User: The target is the exodeoxyribonuclease 7 small subunit from the Parcubacteria group.

Target sequence: MAKKTTFAEQFSELETITEWFETADVDLDEGLKKFERGLELAKALKQKLADVENTVVTLKKKFAALEETDEAPDEASSQETT

Starting minibinder: SSEEIRRLIRIARRRVSEAARRSRLSEDEAMELFLIALGVIIRLQKSGASAEEARRRMDEAVEREARQ

The two are predicted to dock like this:
């Protein structure tokens, strides 16, 4: 199944790369290749972390909006369908 | 040399762990920081920089990136 690797899979591959640097006899040419792959993984993980952070900020704003909406009558749109 | 690179990598792990604790980085962020440190070491060693210069540049990069 060809699909995007999950967060856990990317993190595991990243751990494998860092472990190689710490345990193997580092050849600089192979090290460069592994570093470049690791950086791609790290950027993808960083993007996912930024997305999670934005979700938390959005949820905080949403909860603040819910408190304001819960006090004010919000009958016009969202309540009709319930 | 291989021995110098291994020593630099051990130093990089220590520096990254210290910076990650200070900046409260997640495991993912700490691993990215470690990769940045490794990249500095690898590129400078390939270009012929001394281990001392590579370590200095690695320390600077770790401090800069941990604050972002």
């Amino acid at each position: 199944m060809a699909k995007k690797t999950t967060f856990a899979e990317q993190f595991s591959e990243l751990e494998t790369i860092t472990e190689w640097f710490e345990t193997a006899d580092v050849d600089l040419d192979e090290g460069l290749k592994k570093f470049e792959r690791g950086l791609e993984l790290a950027k993808a993980l960083k993007q996912k972390l930024a997305d999670v952070e934005n979700t938390v900020v959005t949820l905080k704003k949403k909860f603040a909006a819910l408190e304001e909406t819960d006090e004010a009558p919000d009958e016009a749109s969202s309540q009709e369908t319930t | 040399s291989s021995e110098e690179i291994r020593r630099l990598i051990r130093i990089a792990r220590r520096r990254v762990s210290e910076a990650a604790r200070r900046s409260r980085l997640s495991e993912d962020e700490a691993m990215e920081l470690f990769l940045i440190a490794l990249g500095v070491i690898i590129r400078l060693q390939k270009s012929g920089a001394s281990a001392e210069e590579a370590r200095r540049r690695m320390d600077e990069a770790v401090e800069r990136e941990a604050r972002q």

Reply: Every structure and binding effect here is computed, not measured.

User: The first step is I5K, in the binder's first helix. Can it be regarded as beneficial?

Reply: The starting design has no reliable placement on the target, so Ile5 has no assignable contacts. The mutation is predicted to be detrimental. The variant cannot be placed either, leaving the cause unknown.

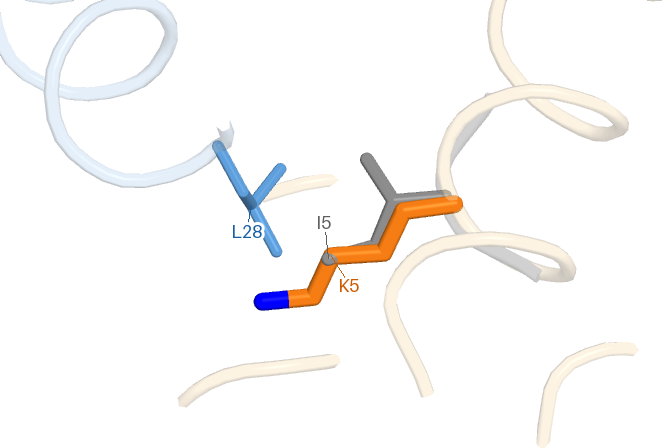
I5K near target Leu28, with the old binder overlaid on the new pose (old side chain gray, new orange, target blue). Only one of the repeated predictions is pictured each time, with dashes for its possible hydrogen bonds; the text counts only contacts that most of the models share.

User: Are R6N and I42A, one in each of the first two helices, expected to enhance or reduce affinity?

Reply: Together they are expected to reduce it. Without a trustworthy pose before or after, contacts cannot say why.

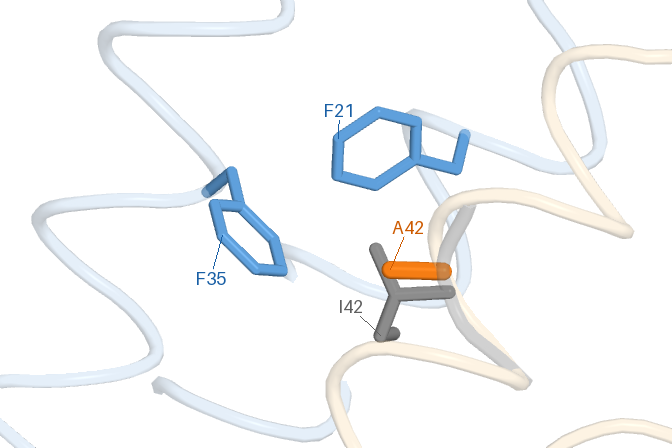
I42A near target Phe21 and Phe35, with the old binder overlaid.

User: Assume E27S and K46V are introduced in helix 2. Is binding predicted to drop?

Reply: Yes, it is predicted to drop. Two charges disappear, but the docking remains too uncertain to blame either loss.

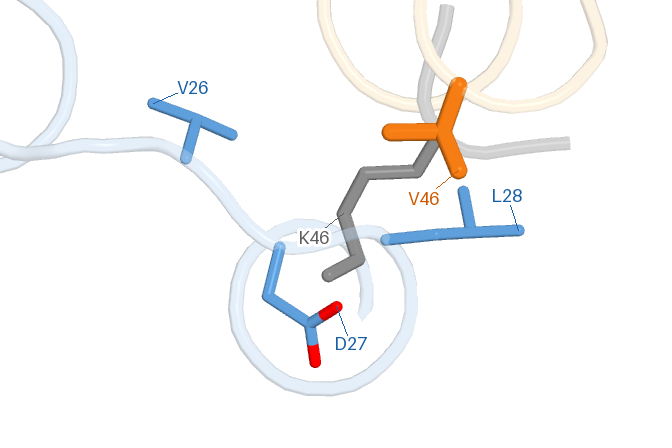
K46V near target Val26, Asp27 and Leu28, with the old binder overlaid.

User: Does pairing R6E in helix 1 with M31V in helix 2 reduce binding?

Reply: Yes, modelled binding falls, again with no dependable structure to explain it. The starting sequence remains the working design.

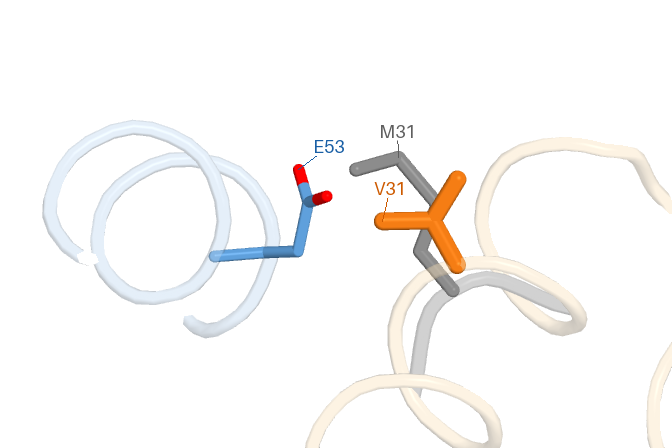
M31V near target Glu53, with the old binder overlaid.

User: What is the expected effect of I42L with Q45L, both in helix 2?

Reply: They are expected to enhance binding, and both enter the working design. A credible pose emerges, with binder Leu42 against target Phe21, Gly31 and Leu32, and binder Leu45 against target Leu28. The leucines probably cover a hydrophobic patch, though neither can be credited alone.

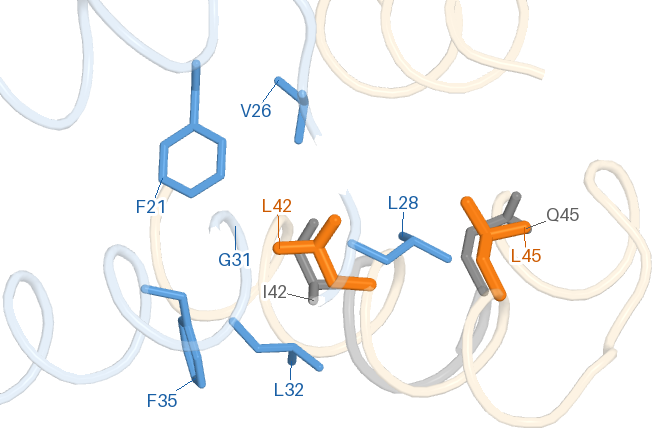
I42L and Q45L with target Phe21, Leu28, Gly31 and Leu32.

User: Binder Ile9, in helix 1, rests on target Phe21. Can I9Y be regarded as beneficial?

Reply: No, it is predicted to be detrimental, and the pose becomes uncertain. Tyrosine's larger, hydroxyl-bearing ring may not fit where isoleucine does.

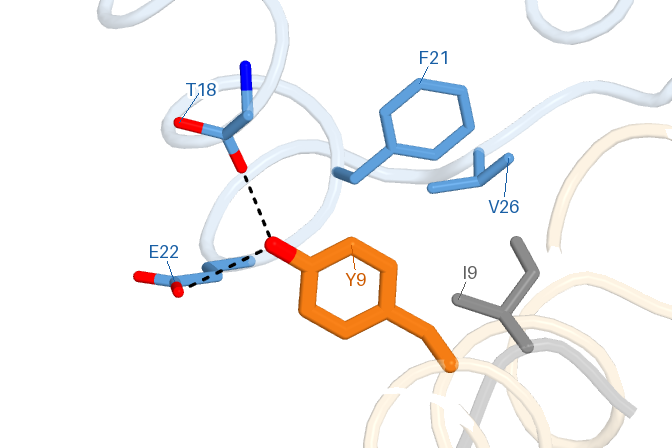
I9Y with target Thr18, Phe21, Glu22 and Val26.

User: Binder Glu27 only grazes target Phe11. Is E27R expected to enhance or reduce affinity?

Reply: It is expected to do neither, so glutamate stays. Arginine lies more fully against target Phe11, but the tolerated charge reversal suggests that charge matters little here.

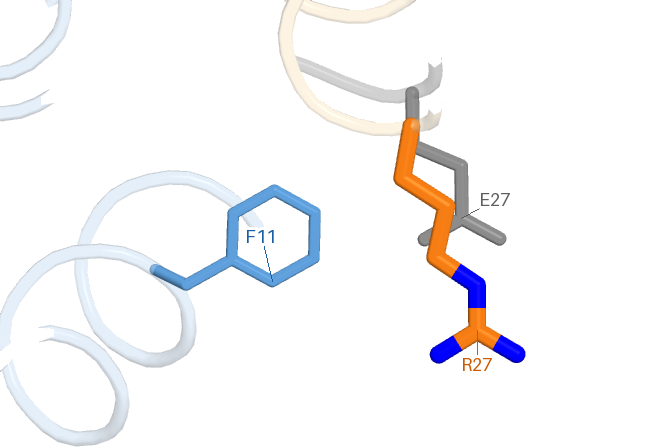
E27R beside target Phe11.

User: Binder Ile9 touches target Phe21, and binder Phe34, in helix 2, touches target Thr18. With I9L and F34Y, is binding predicted to drop?

Reply: Yes, it is predicted to drop, and the binder loses its defined placement. Altered branching at position 9 or the added hydroxyl at 34 could be responsible.

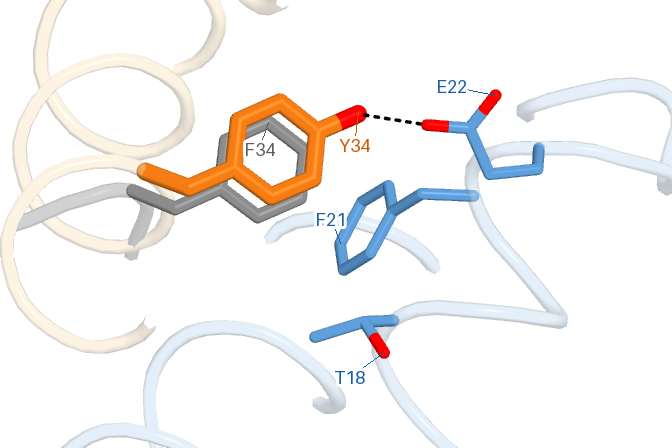
F34Y with target Thr18, Phe21 and Glu22.

User: Binder Ile5 now sits against target Val26 and Leu28, while binder Arg6 forms a salt bridge with target Asp25. Does I5K with R6E reduce binding?

Reply: Yes, computed binding falls, and no reliable pose remains. Lysine brings charge to a hydrophobic contact and glutamate could repel target Asp25, so either may contribute.

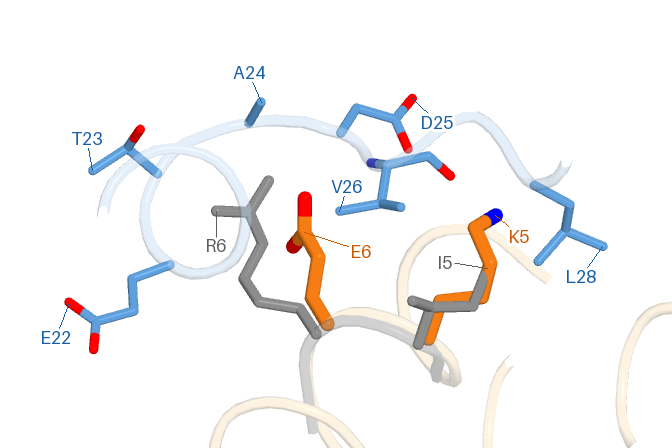
I5K and R6E with target Asp25, Val26 and Leu28.

User: In the binder's helix 2, Phe34 meets target Thr18 and Gly39 brushes target Phe35. What is the expected effect of F34Y with G39F?

Reply: They are expected to diminish binding greatly, and the docking becomes unclear. A ring in place of glycine may crowd target Phe35, but F34Y appears in both this losing pair and the earlier one, so it cannot be cleared.

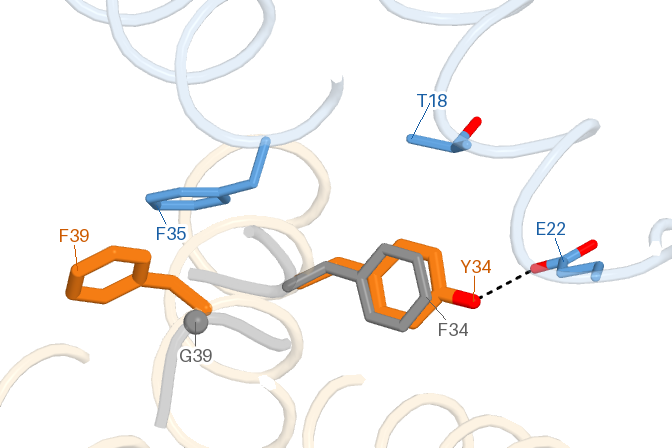
F34Y and G39F with target Thr18, Glu22 and Phe35.

User: On the same binder helix, Leu35 contacts target Leu14 and Gly38, and Arg43 leans on target Phe35. Can L35Q with R43P be regarded as beneficial?

Reply: No, the pair is predicted to be highly detrimental, with no convincing pose. Glutamine makes a nonpolar contact polar, and proline tends to break helices. Their effects cannot be separated.

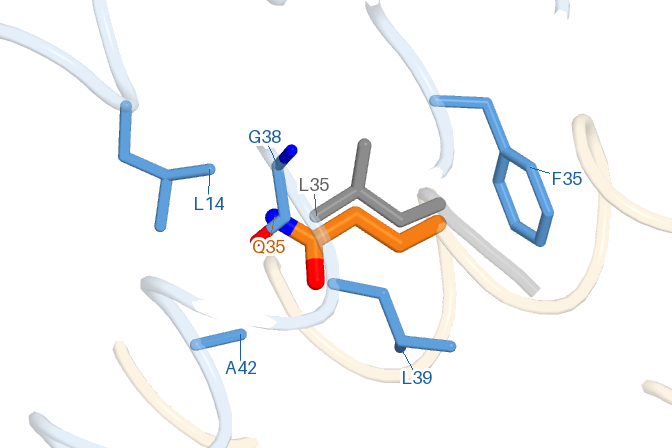
L35Q overlaid on the earlier pose, near target Leu14, Gly38 and Leu39.

User: Binder Leu38, in helix 2, lies against target Phe21. Is L38I expected to enhance or reduce affinity?

Reply: It is expected to enhance it greatly, and it joins the working design. Isoleucine still meets target Phe21, while binder Glu27 now lies near the like-charged target Glu15. These contacts do not explain the gain, though branching closer to the backbone may fit the ring better.

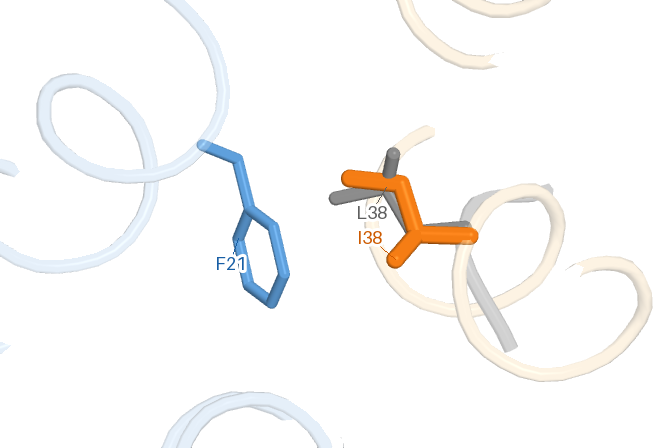
L38I beside target Phe21.

User: Binder Leu35 now touches target Phe21, Gly38 and Leu39. Assume L35R is introduced. Is binding predicted to drop?

Reply: Yes, it is predicted to drop sharply, and the binder can no longer be placed with confidence. Burying a charge in this nonpolar patch is probably costly.

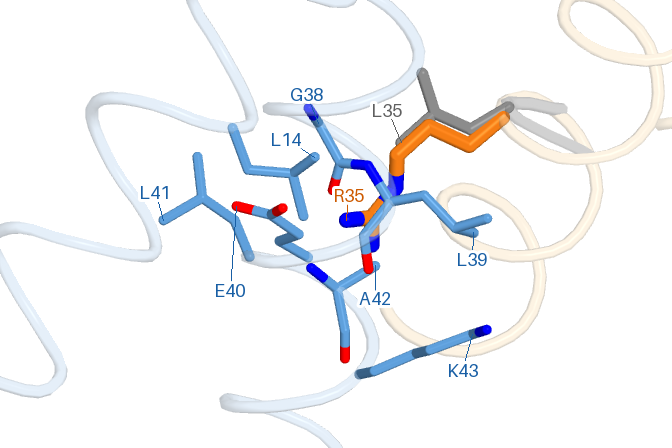
L35R overlaid on the earlier pose, near target Leu14, Gly38, Leu39 and Ala42.

User: Binder Asp28, early in helix 2, contacts target Leu49. Does D28I reduce binding?

Reply: No, it increases predicted binding and is carried forward. Isoleucine nestles among target Phe7, Phe11, Leu45 and Lys46, a largely hydrophobic site that likely suits it better than a carboxylate. Elsewhere, binder Glu32 gains contact with target Lys46, and binder Leu42 leaves target Phe21.

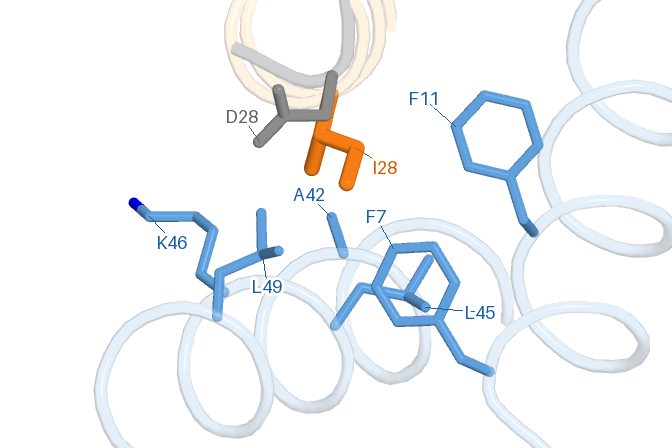
D28I with target Phe7, Phe11, Leu45, Lys46 and Leu49.

User: Binder Leu42 now sits against target Leu28, Gly31 and Leu32. What is the expected effect of L42W?

Reply: It is expected to diminish binding. Tryptophan keeps those partners, adds target Phe21, Val26 and Phe35, and hydrogen-bonds to the backbone of target Leu28. Other contacts shift too, with binder Ile28 losing target Lys46. The bulky ring may unsettle the overall fit despite touching more of the target.

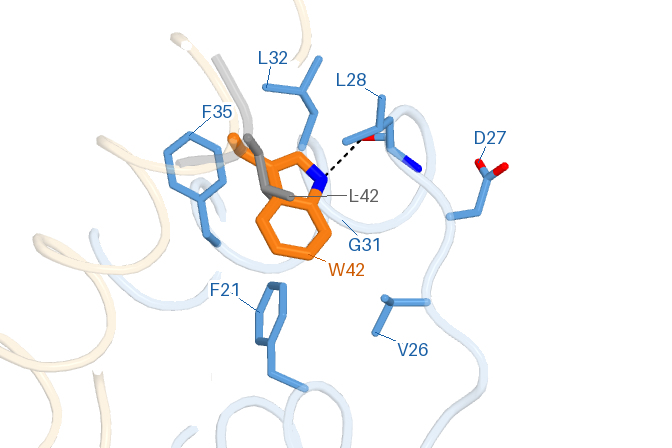
L42W with target Phe21, Val26, Leu28, Leu32 and Phe35.

User: With D28I in place, binder Leu35 touches target Phe21, Phe35, Gly38 and Leu39. Can L35R be regarded as beneficial in this setting?

Reply: No, it is again predicted to be highly detrimental. This time a pose survives, with arginine against target Phe35, Leu39 and Ala42. However, binder Ile28 loses target Phe7 and Leu45, and binder Glu27 loses target Phe11. Accommodating the long, charged side chain seems to loosen the start of helix 2.

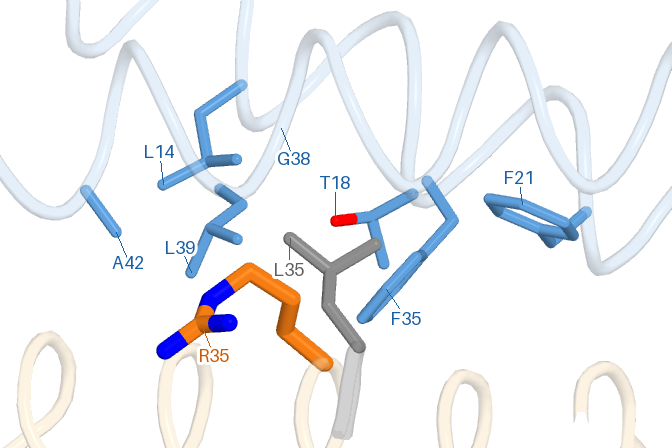
L35R with target Phe21, Phe35, Gly38, Leu39 and Ala42.

User: Binder Lys46 forms a salt bridge with target Asp29. Is K46S expected to enhance or reduce affinity?

Reply: It is expected to do neither, and lysine stays. Serine gives up the bridge and only skims target Leu28. The ion pair may be worth little because water competes for both charges.

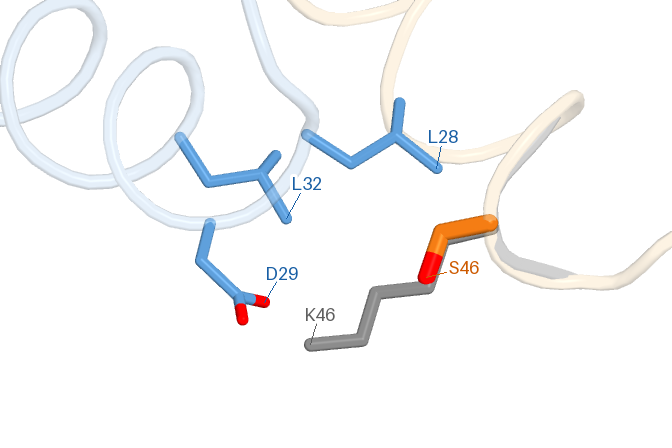
K46S with target Leu28, Asp29 and Leu32.

User: Binder Phe34 rests on target Thr18 and Glu22. If F34N is introduced, is binding predicted to drop?

Reply: No, it is predicted to stay about level, and the mutation is not kept. Asparagine makes no lasting contact, and binder Met31 loses target Thr18. The ring apparently adds little against these polar neighbors.

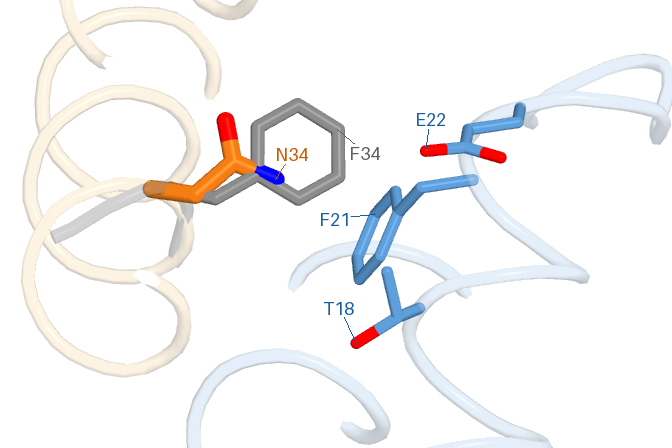
F34N with target Thr18, Phe21 and Glu22.

User: Binder Met31 touches target Phe11, Leu14, Glu15 and Thr18. Does M31Y reduce binding?

Reply: No, modelled binding holds, and methionine stays. Tyrosine reaches the same residues, suggesting that this partly polar site accommodates a ring without rewarding it.

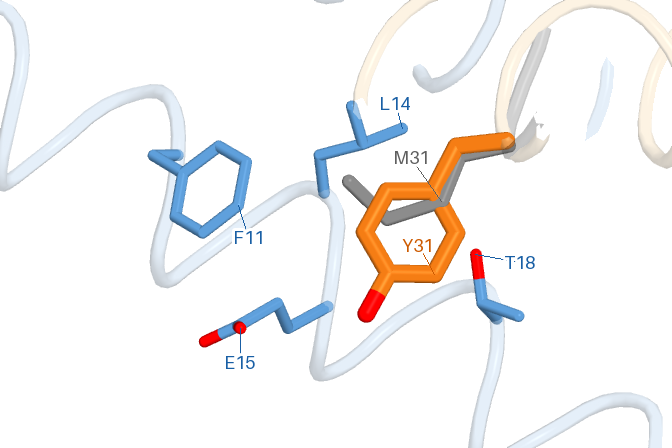
M31Y with target Phe11, Leu14, Glu15 and Thr18.

User: Which design ranks best overall?

Reply: The one carrying D28I, L38I, I42L and Q45L. It has a confidently modelled interface and is predicted to bind far better than the start.

Its sequence: SSEEIRRLIRIARRRVSEAARRSRLSEIEAMELFLIAIGVILRLLKSGASAEEARRRMDEAVEREARQ

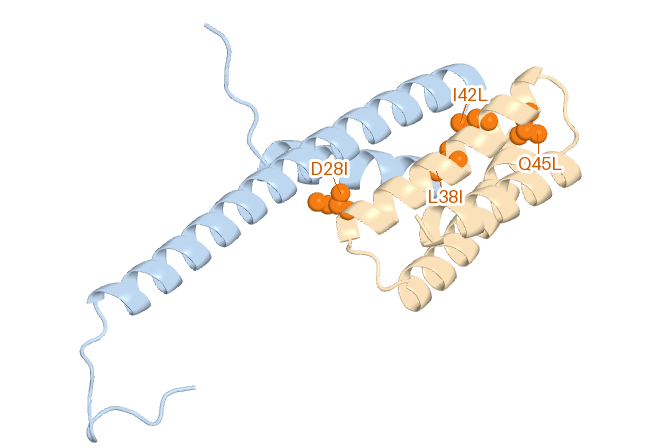
The final complex, with the target pale blue, the binder pale orange and side chains that differ from the start as orange spheres.

User: What does this target want from a binder?

Reply: The predictions favor a stripe of medium-sized aliphatic side chains along the binder's helix 2. That means isoleucine at 28 for target Phe7, Phe11 and Leu45, leucine at 35 for the patch around target Gly38 and Leu39, and isoleucine at 38 for target Phe21. Leucines at 42 and 45, favored as a pair, cover the area around target Leu28.

In the modelled helix 1, binder Ile5 and Ile9 extend this surface over target Val26, while binder Arg6 and Arg13 pair with target Asp25 and Glu22, respectively. No step isolates the value of those bridges. Binder positions 27, 31, 34 and 46 look more forgiving, since each tolerates a single substitution.

The predictions argue most clearly against arginine at binder position 35, and also against tyrosine at 9 and tryptophan at 42. Lysine at 5, loss of arginine at 6, bulk at 39 and proline at 43 look risky too, though the evidence for the last three comes only from paired mutations.